User: A lone tyrosine lies beside two leucines at a strand edge of my target, the lipopolysaccharide export system protein LptA from Halomonas anticariensis.

Target: MTRLFRSPSKPRFPSGLLMAGMLATLAALPVQALESDANAPIEVTADRLDLDEHAGTAIYTGDVDIQQGSMQLTGERVEILRNDAGEVTRITATGDRAYIEQRPAPDEPIVRGWGRKIIYHAAERRVELINQAELHQAHDTFDGGYVQYYLDSRTVQARSDVEGQERQRVRMTLNPEQE

Starting 70-residue minibinder: SIERLRRRLEALLARLKANGAVDAEVVIDDENDDIKVRIEAGPAGKPRSRYLSYIADFLFSMMRDLRRES

How do they meet?

Model: The binder's second strand pairs with the target's edge strand, while its second helix covers that tyrosine, target Y60, along with target L49 and L51. All structures and outcomes here are computed, with no experiment behind them. Each mutant is compared with the reference, the best design so far.

User: Take G20F with E40D. Binder G20, in the first helix, has no steady target contact; strand residue E40 rests against target R48. How is the favourability of binding affected?

Model: It is predicted to rise, making this the reference. D40 forms a salt bridge with target R48, while F20 makes no lasting contact. The shorter acid may position its charge better, though neither swap is tested alone.

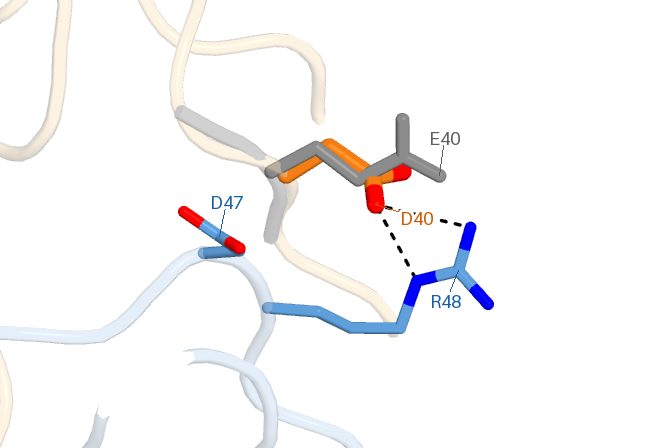
E40D beside target D47 and R48, with the old side chain gray, the new one orange and target residues blue. Only one of the repeated predictions is pictured each time, with dashes for its possible hydrogen bonds; the discussion ignores those that don't recur across predictions.

User: Binder P47, in the second helix, grazes target A46. Is binding impaired by P47F?

Model: No, predicted binding is preserved, and the reference stays. The pose shifts, and F47 makes a backbone hydrogen bond with target A46 and lies against A46, D47 and R48. Binder F60 loses target A58, so gains and losses may cancel.

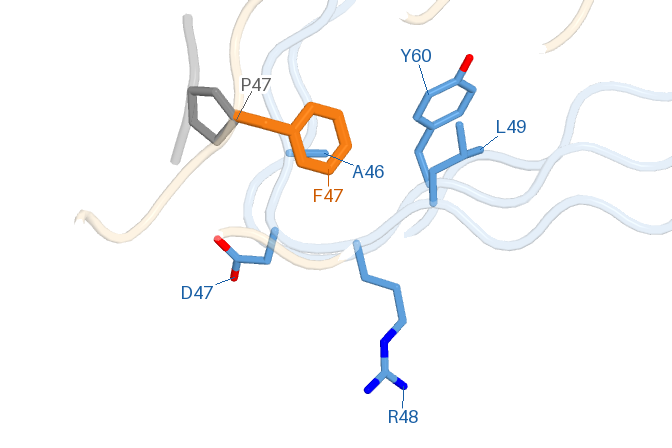
P47F with target A46, D47, R48, L49 and Y60.

User: In the binder's loop, A41 pairs with target D47's backbone and K46 salt-bridges D47; helical R50 brushes target I42 and E43. What is the expected effect of A41Y, K46V and R50Y?

Model: Greatly diminished binding is expected, so they are dropped. No reliable pose emerges. Losing the salt bridge or crowding the loop could be responsible.

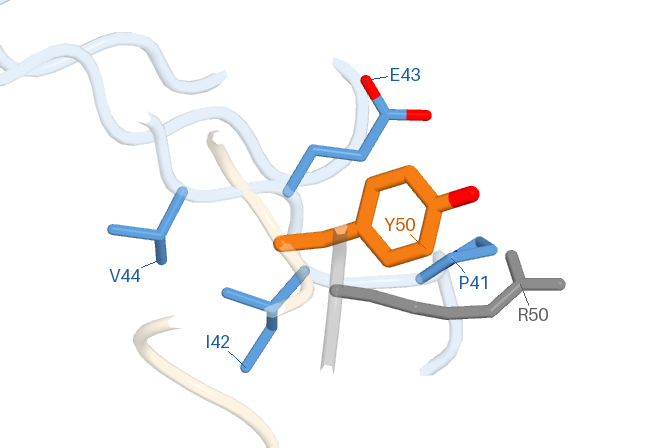
R50Y laid onto the earlier pose, with target P41, I42, E43 and V44.

User: On the binder's strand, D33 skims target H54 and I35 pairs with target E53's backbone. Is D33N with I35M a downgrade?

Model: Yes, a predicted downgrade, and the reference stands. Both positions keep those contacts, and binder S49 gains a backbone bond to target V44, so the contacts don't explain it.

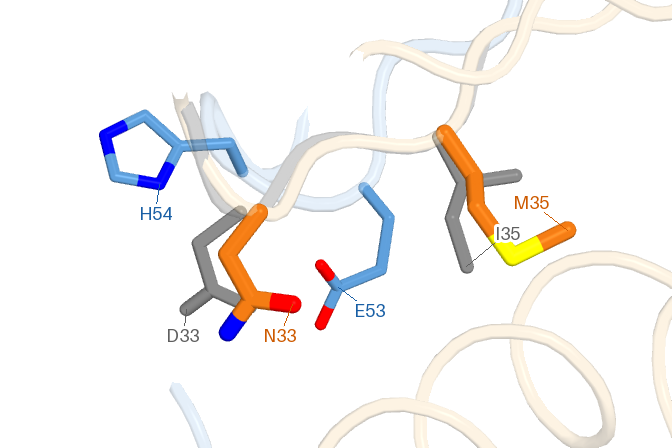
I35M and D33N with target E53 and H54.

User: Binder R67, in the second helix, leans on target E53 and salt-bridges it. Following R67N, how does binding compare?

Model: It is modelled as worse than the reference, so R67 stays. N67 hydrogen-bonds to target E53 in a shifted pose, probably a poor substitute for pairing opposite charges.

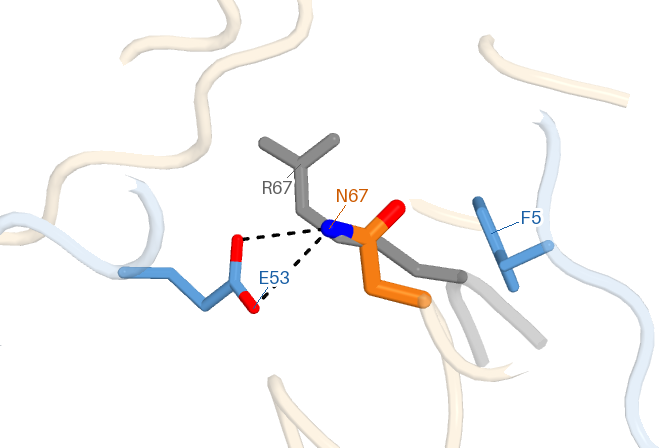
R67N with target F5 and E53, the old binder laid onto the new pose.

User: Binder strand residue R38 salt-bridges target D50 and lies against the like-charged R48. Binder A56, in the helix, lightly touches target L49, L51, A58, Y60 and R82. What do R38L and A56G do to the favourability of binding?

Model: It falls sharply in the prediction, and neither is kept. The mutant has no dependable pose. Leucine cannot form the salt bridge, and glycine may loosen the helix.

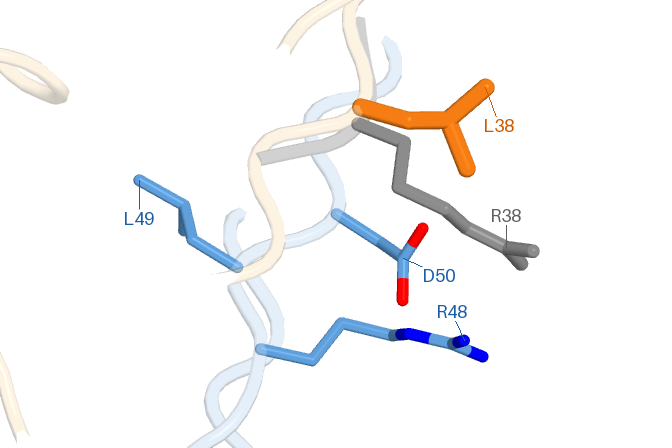
R38L laid onto the earlier pose, with target R48, L49 and D50.

User: Binder V37 pairs with and rests on target L51, while helical F60 covers target L51, E53, G56, T57, A58 and R82. Do V37I and F60W impair binding?

Model: Not at all; predicted binding is enhanced, and this becomes the reference. I37 keeps valine's contacts, and W60 keeps phenylalanine's except target A58. The pose shifts, bringing binder L52 against target A46 and binder S53 against target E43 and V44. The larger side chains may seat the helix better, but their contributions can't be separated.

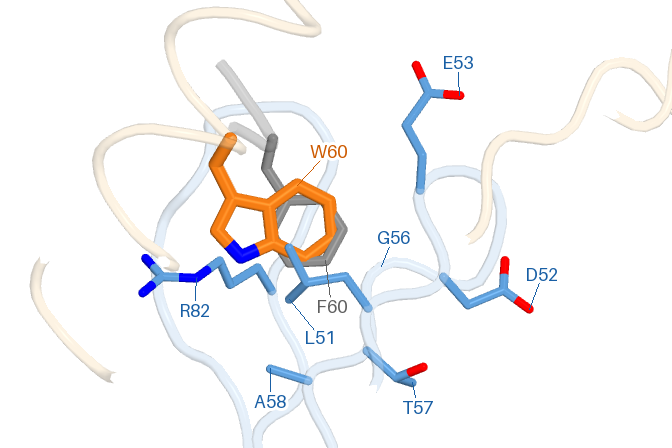
F60W with target L51, D52, E53, G56, T57, A58 and R82.

User: Binder L16, in the first helix, has no stable target contact. Briefly, what should I expect from L16I?

Model: It is expected to enhance binding and is carried forward. I16 also lacks steady contact, leaving the gain unexplained. The pose shifts, perhaps through altered packing within the binder.

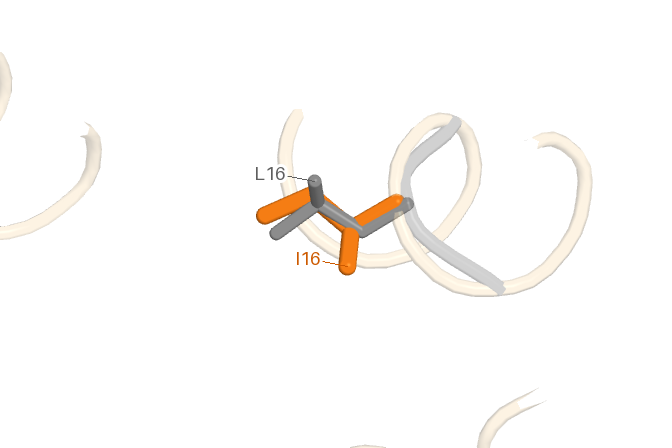
L16I, the old binder laid onto the new pose, with no target residue close enough to draw.

User: Binder R38 still salt-bridges target D50, and helical S49 grazes target V44 and T45. Should R38N with S49G count as a downgrade?

Model: Yes, by prediction, so the reference is unchanged. N38 hydrogen-bonds to target D50, and G49 grazes the same residues. Both mutants lacking R38 fare worse, suggesting its charge matters, although both also put glycine in the helix.

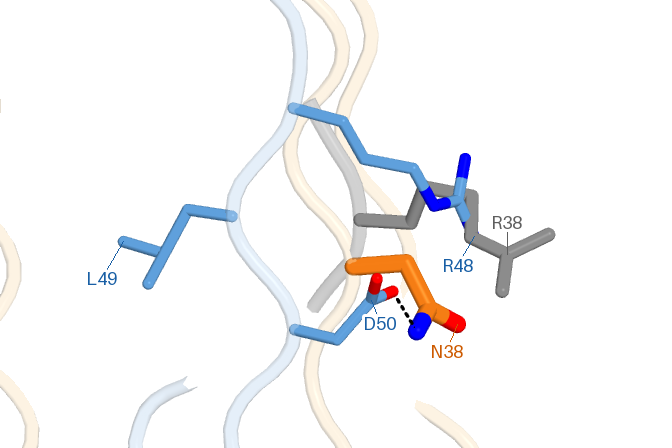
R38N with target R48, L49 and D50.

User: Binder loop residue N32 brushes target H54. Binder D34 touches H54 and bonds to its backbone, near target D52 and E53, while helical M63 rests on E53. How does the mutant with N32T, D34S and M63I compare?

Model: It is predicted to bind better and becomes the reference. T32 and S34 sit against target H54, I63 stays on target E53, and binder I35 engages E53 more closely. Removing an acid near other acids plausibly eases repulsion, though no swap is isolated.

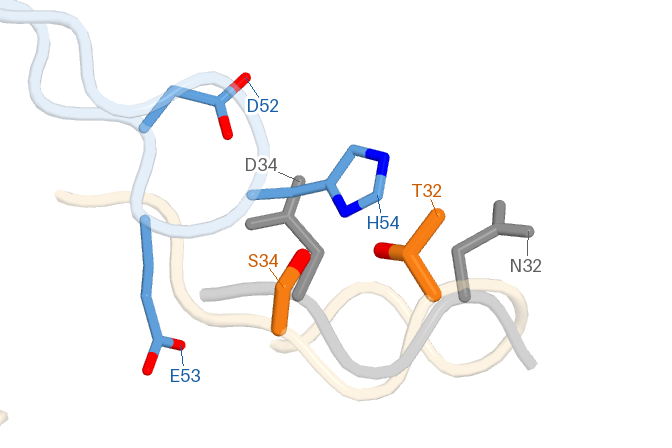
D34S and N32T with target D52, E53 and H54.

User: Binder R15 and N19, in the first helix, lack steady target contacts; S49 skims target V44, T45 and A46. How do R15E, N19E and S49P affect the favourability of binding?

Model: It is essentially unaffected in the prediction, so they aren't adopted. Neither glutamate engages the target, and P49 only brushes target V44 and T45. These positions seem peripheral.

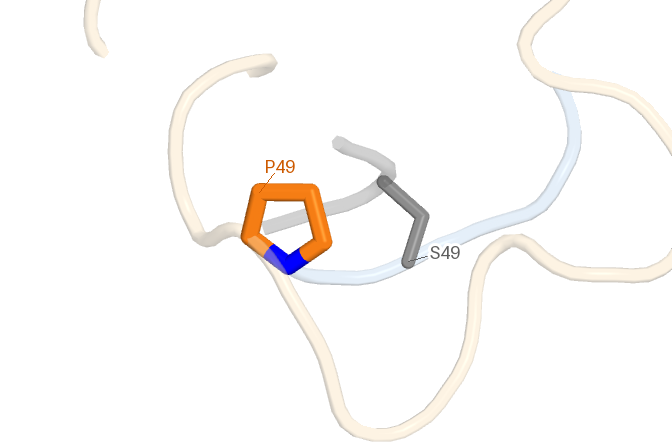
S49P, the old binder laid onto the new pose, with no target residue near enough to show.

User: Binder D40 salt-bridges target R48. Binder A44, in the loop, touches target A46 and D63 and hydrogen-bonds to D47. Binder S53 bonds to the backbone of target I42 and V44. Do D40E, A44M and S53K impair binding?

Model: Yes, predicted binding is impaired, and the reference holds. E40 merely touches target R48, M44 has no steady contact, and K53 meets target I42 and V44 without hydrogen bonds. Binder G42 also loses its backbone bond to target D47. Shorter side chains probably fit these spots better.

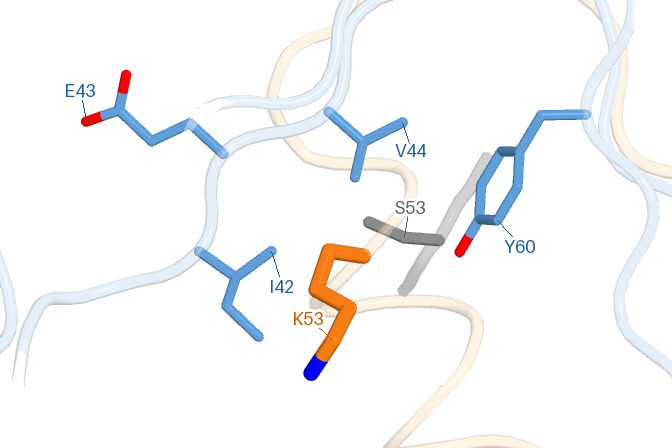
S53K with target I42, E43, V44 and Y60.

User: Binder A56 now rests on target L49, and binder I63 on target E53. What is expected of A56D with I63R?

Model: Much weaker binding is expected, so both are discarded. No trustworthy pose is found. Burying an acid against leucine is a likely cause, though R63 may contribute.

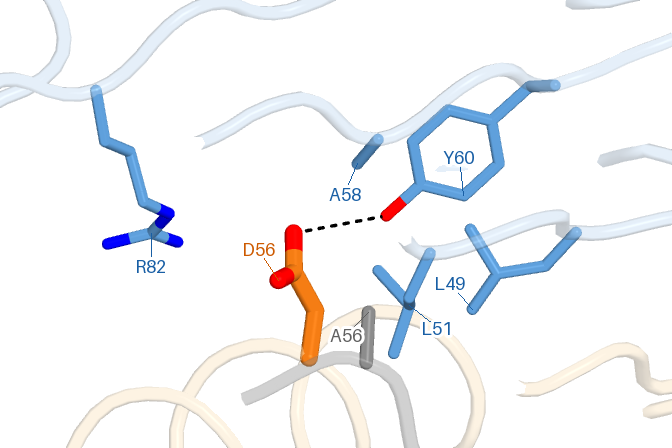
A56D with target L49, L51, A58, Y60 and R82.

User: Binder I39 pairs with target L49 and presses against it; loop residue P43 grazes target D47. Is I39Q with P43H a step down?

Model: Yes, a large predicted one, and the reference remains. The binder can't be placed with confidence. Polar glutamine may spoil the hydrophobic contact, or the loop may need proline's stiffness.

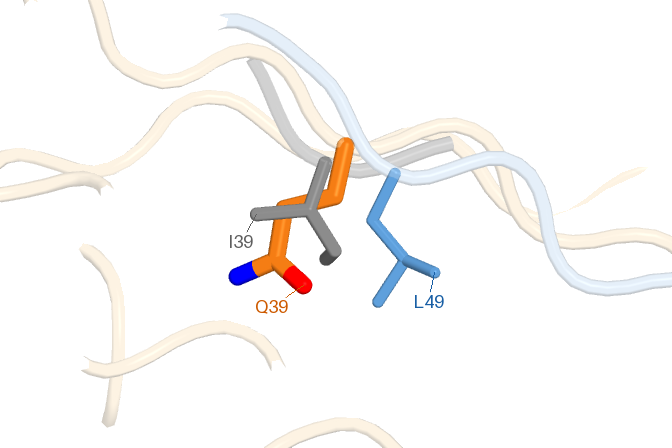
I39Q laid onto the earlier pose, with target L49.

User: In the binder's helix, L52 contacts target A46, R48, L49 and Y60, and A56 contacts target L49. After L52S and A56F, how does binding compare?

Model: It is computed to be far worse than the reference, so neither is retained. S52 scarcely reaches target L49, F56 lies on target L51, A58 and R82, and binder G42 and A44 lose their bonds to target D47. Added bulk at 56 apparently cannot replace the leucine and may itself displace the binder.

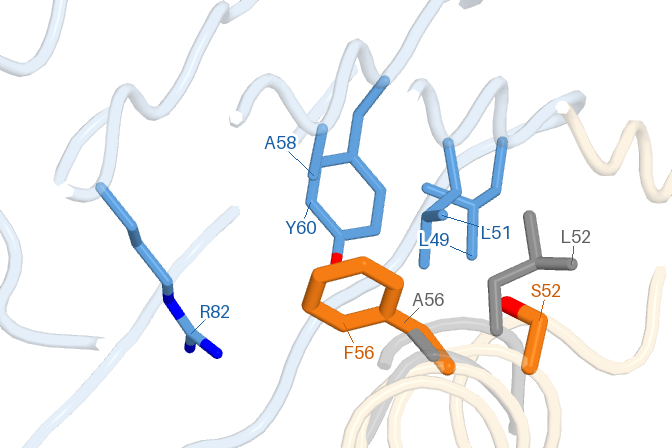
A56F and L52S with target L49, L51, A58, Y60 and R82, the old binder laid onto the new pose.

User: Which design is best overall?

Model: The one carrying L16I, G20F, N32T, D34S, V37I, E40D, F60W and M63I. It is predicted to bind far better than the start, with a confidently modelled interface.

Its sequence: SIERLRRRLEALLARIKANFAVDAEVVIDDETDSIKIRIDAGPAGKPRSRYLSYIADFLWSMIRDLRRES

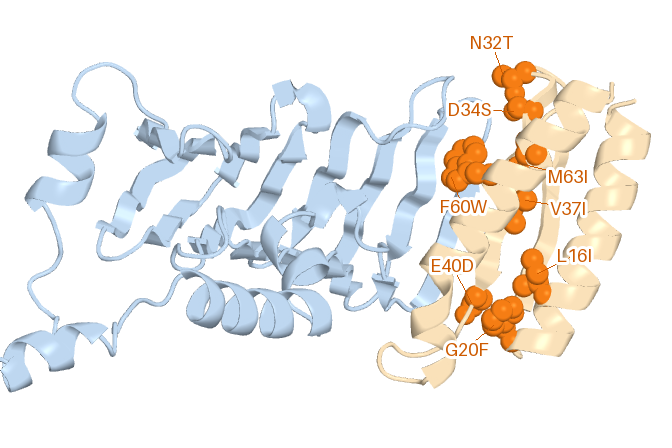
The final complex, with the target pale blue, the binder pale orange and side chains that differ from the start as orange spheres.

User: What does this target want from a binder?

Model: The predictions favor backbone pairing from binder I35, I37, I39, A41 and G42 to target E53, L51, L49 and D47. Alongside it, they favor nonpolar cover for the target's leucines and Y60: aliphatic binder I39 and L52, small A56 and aromatic W60.

Around that patch, they favor complementary charges, with binder K36, R38, D40, D57 and R67 meeting target D52, D50, R48, R82 and E53 respectively. Small neutral side chains appear to suit binder positions 32, 34, 44 and 53.

They argue against polar residues in the hydrophobic patch, bulk at binder 41, 44, 53 or 56, glycine in the second helix, and giving up binder R38 or R67. Of those warnings, only the one about R67 rests on a single swap.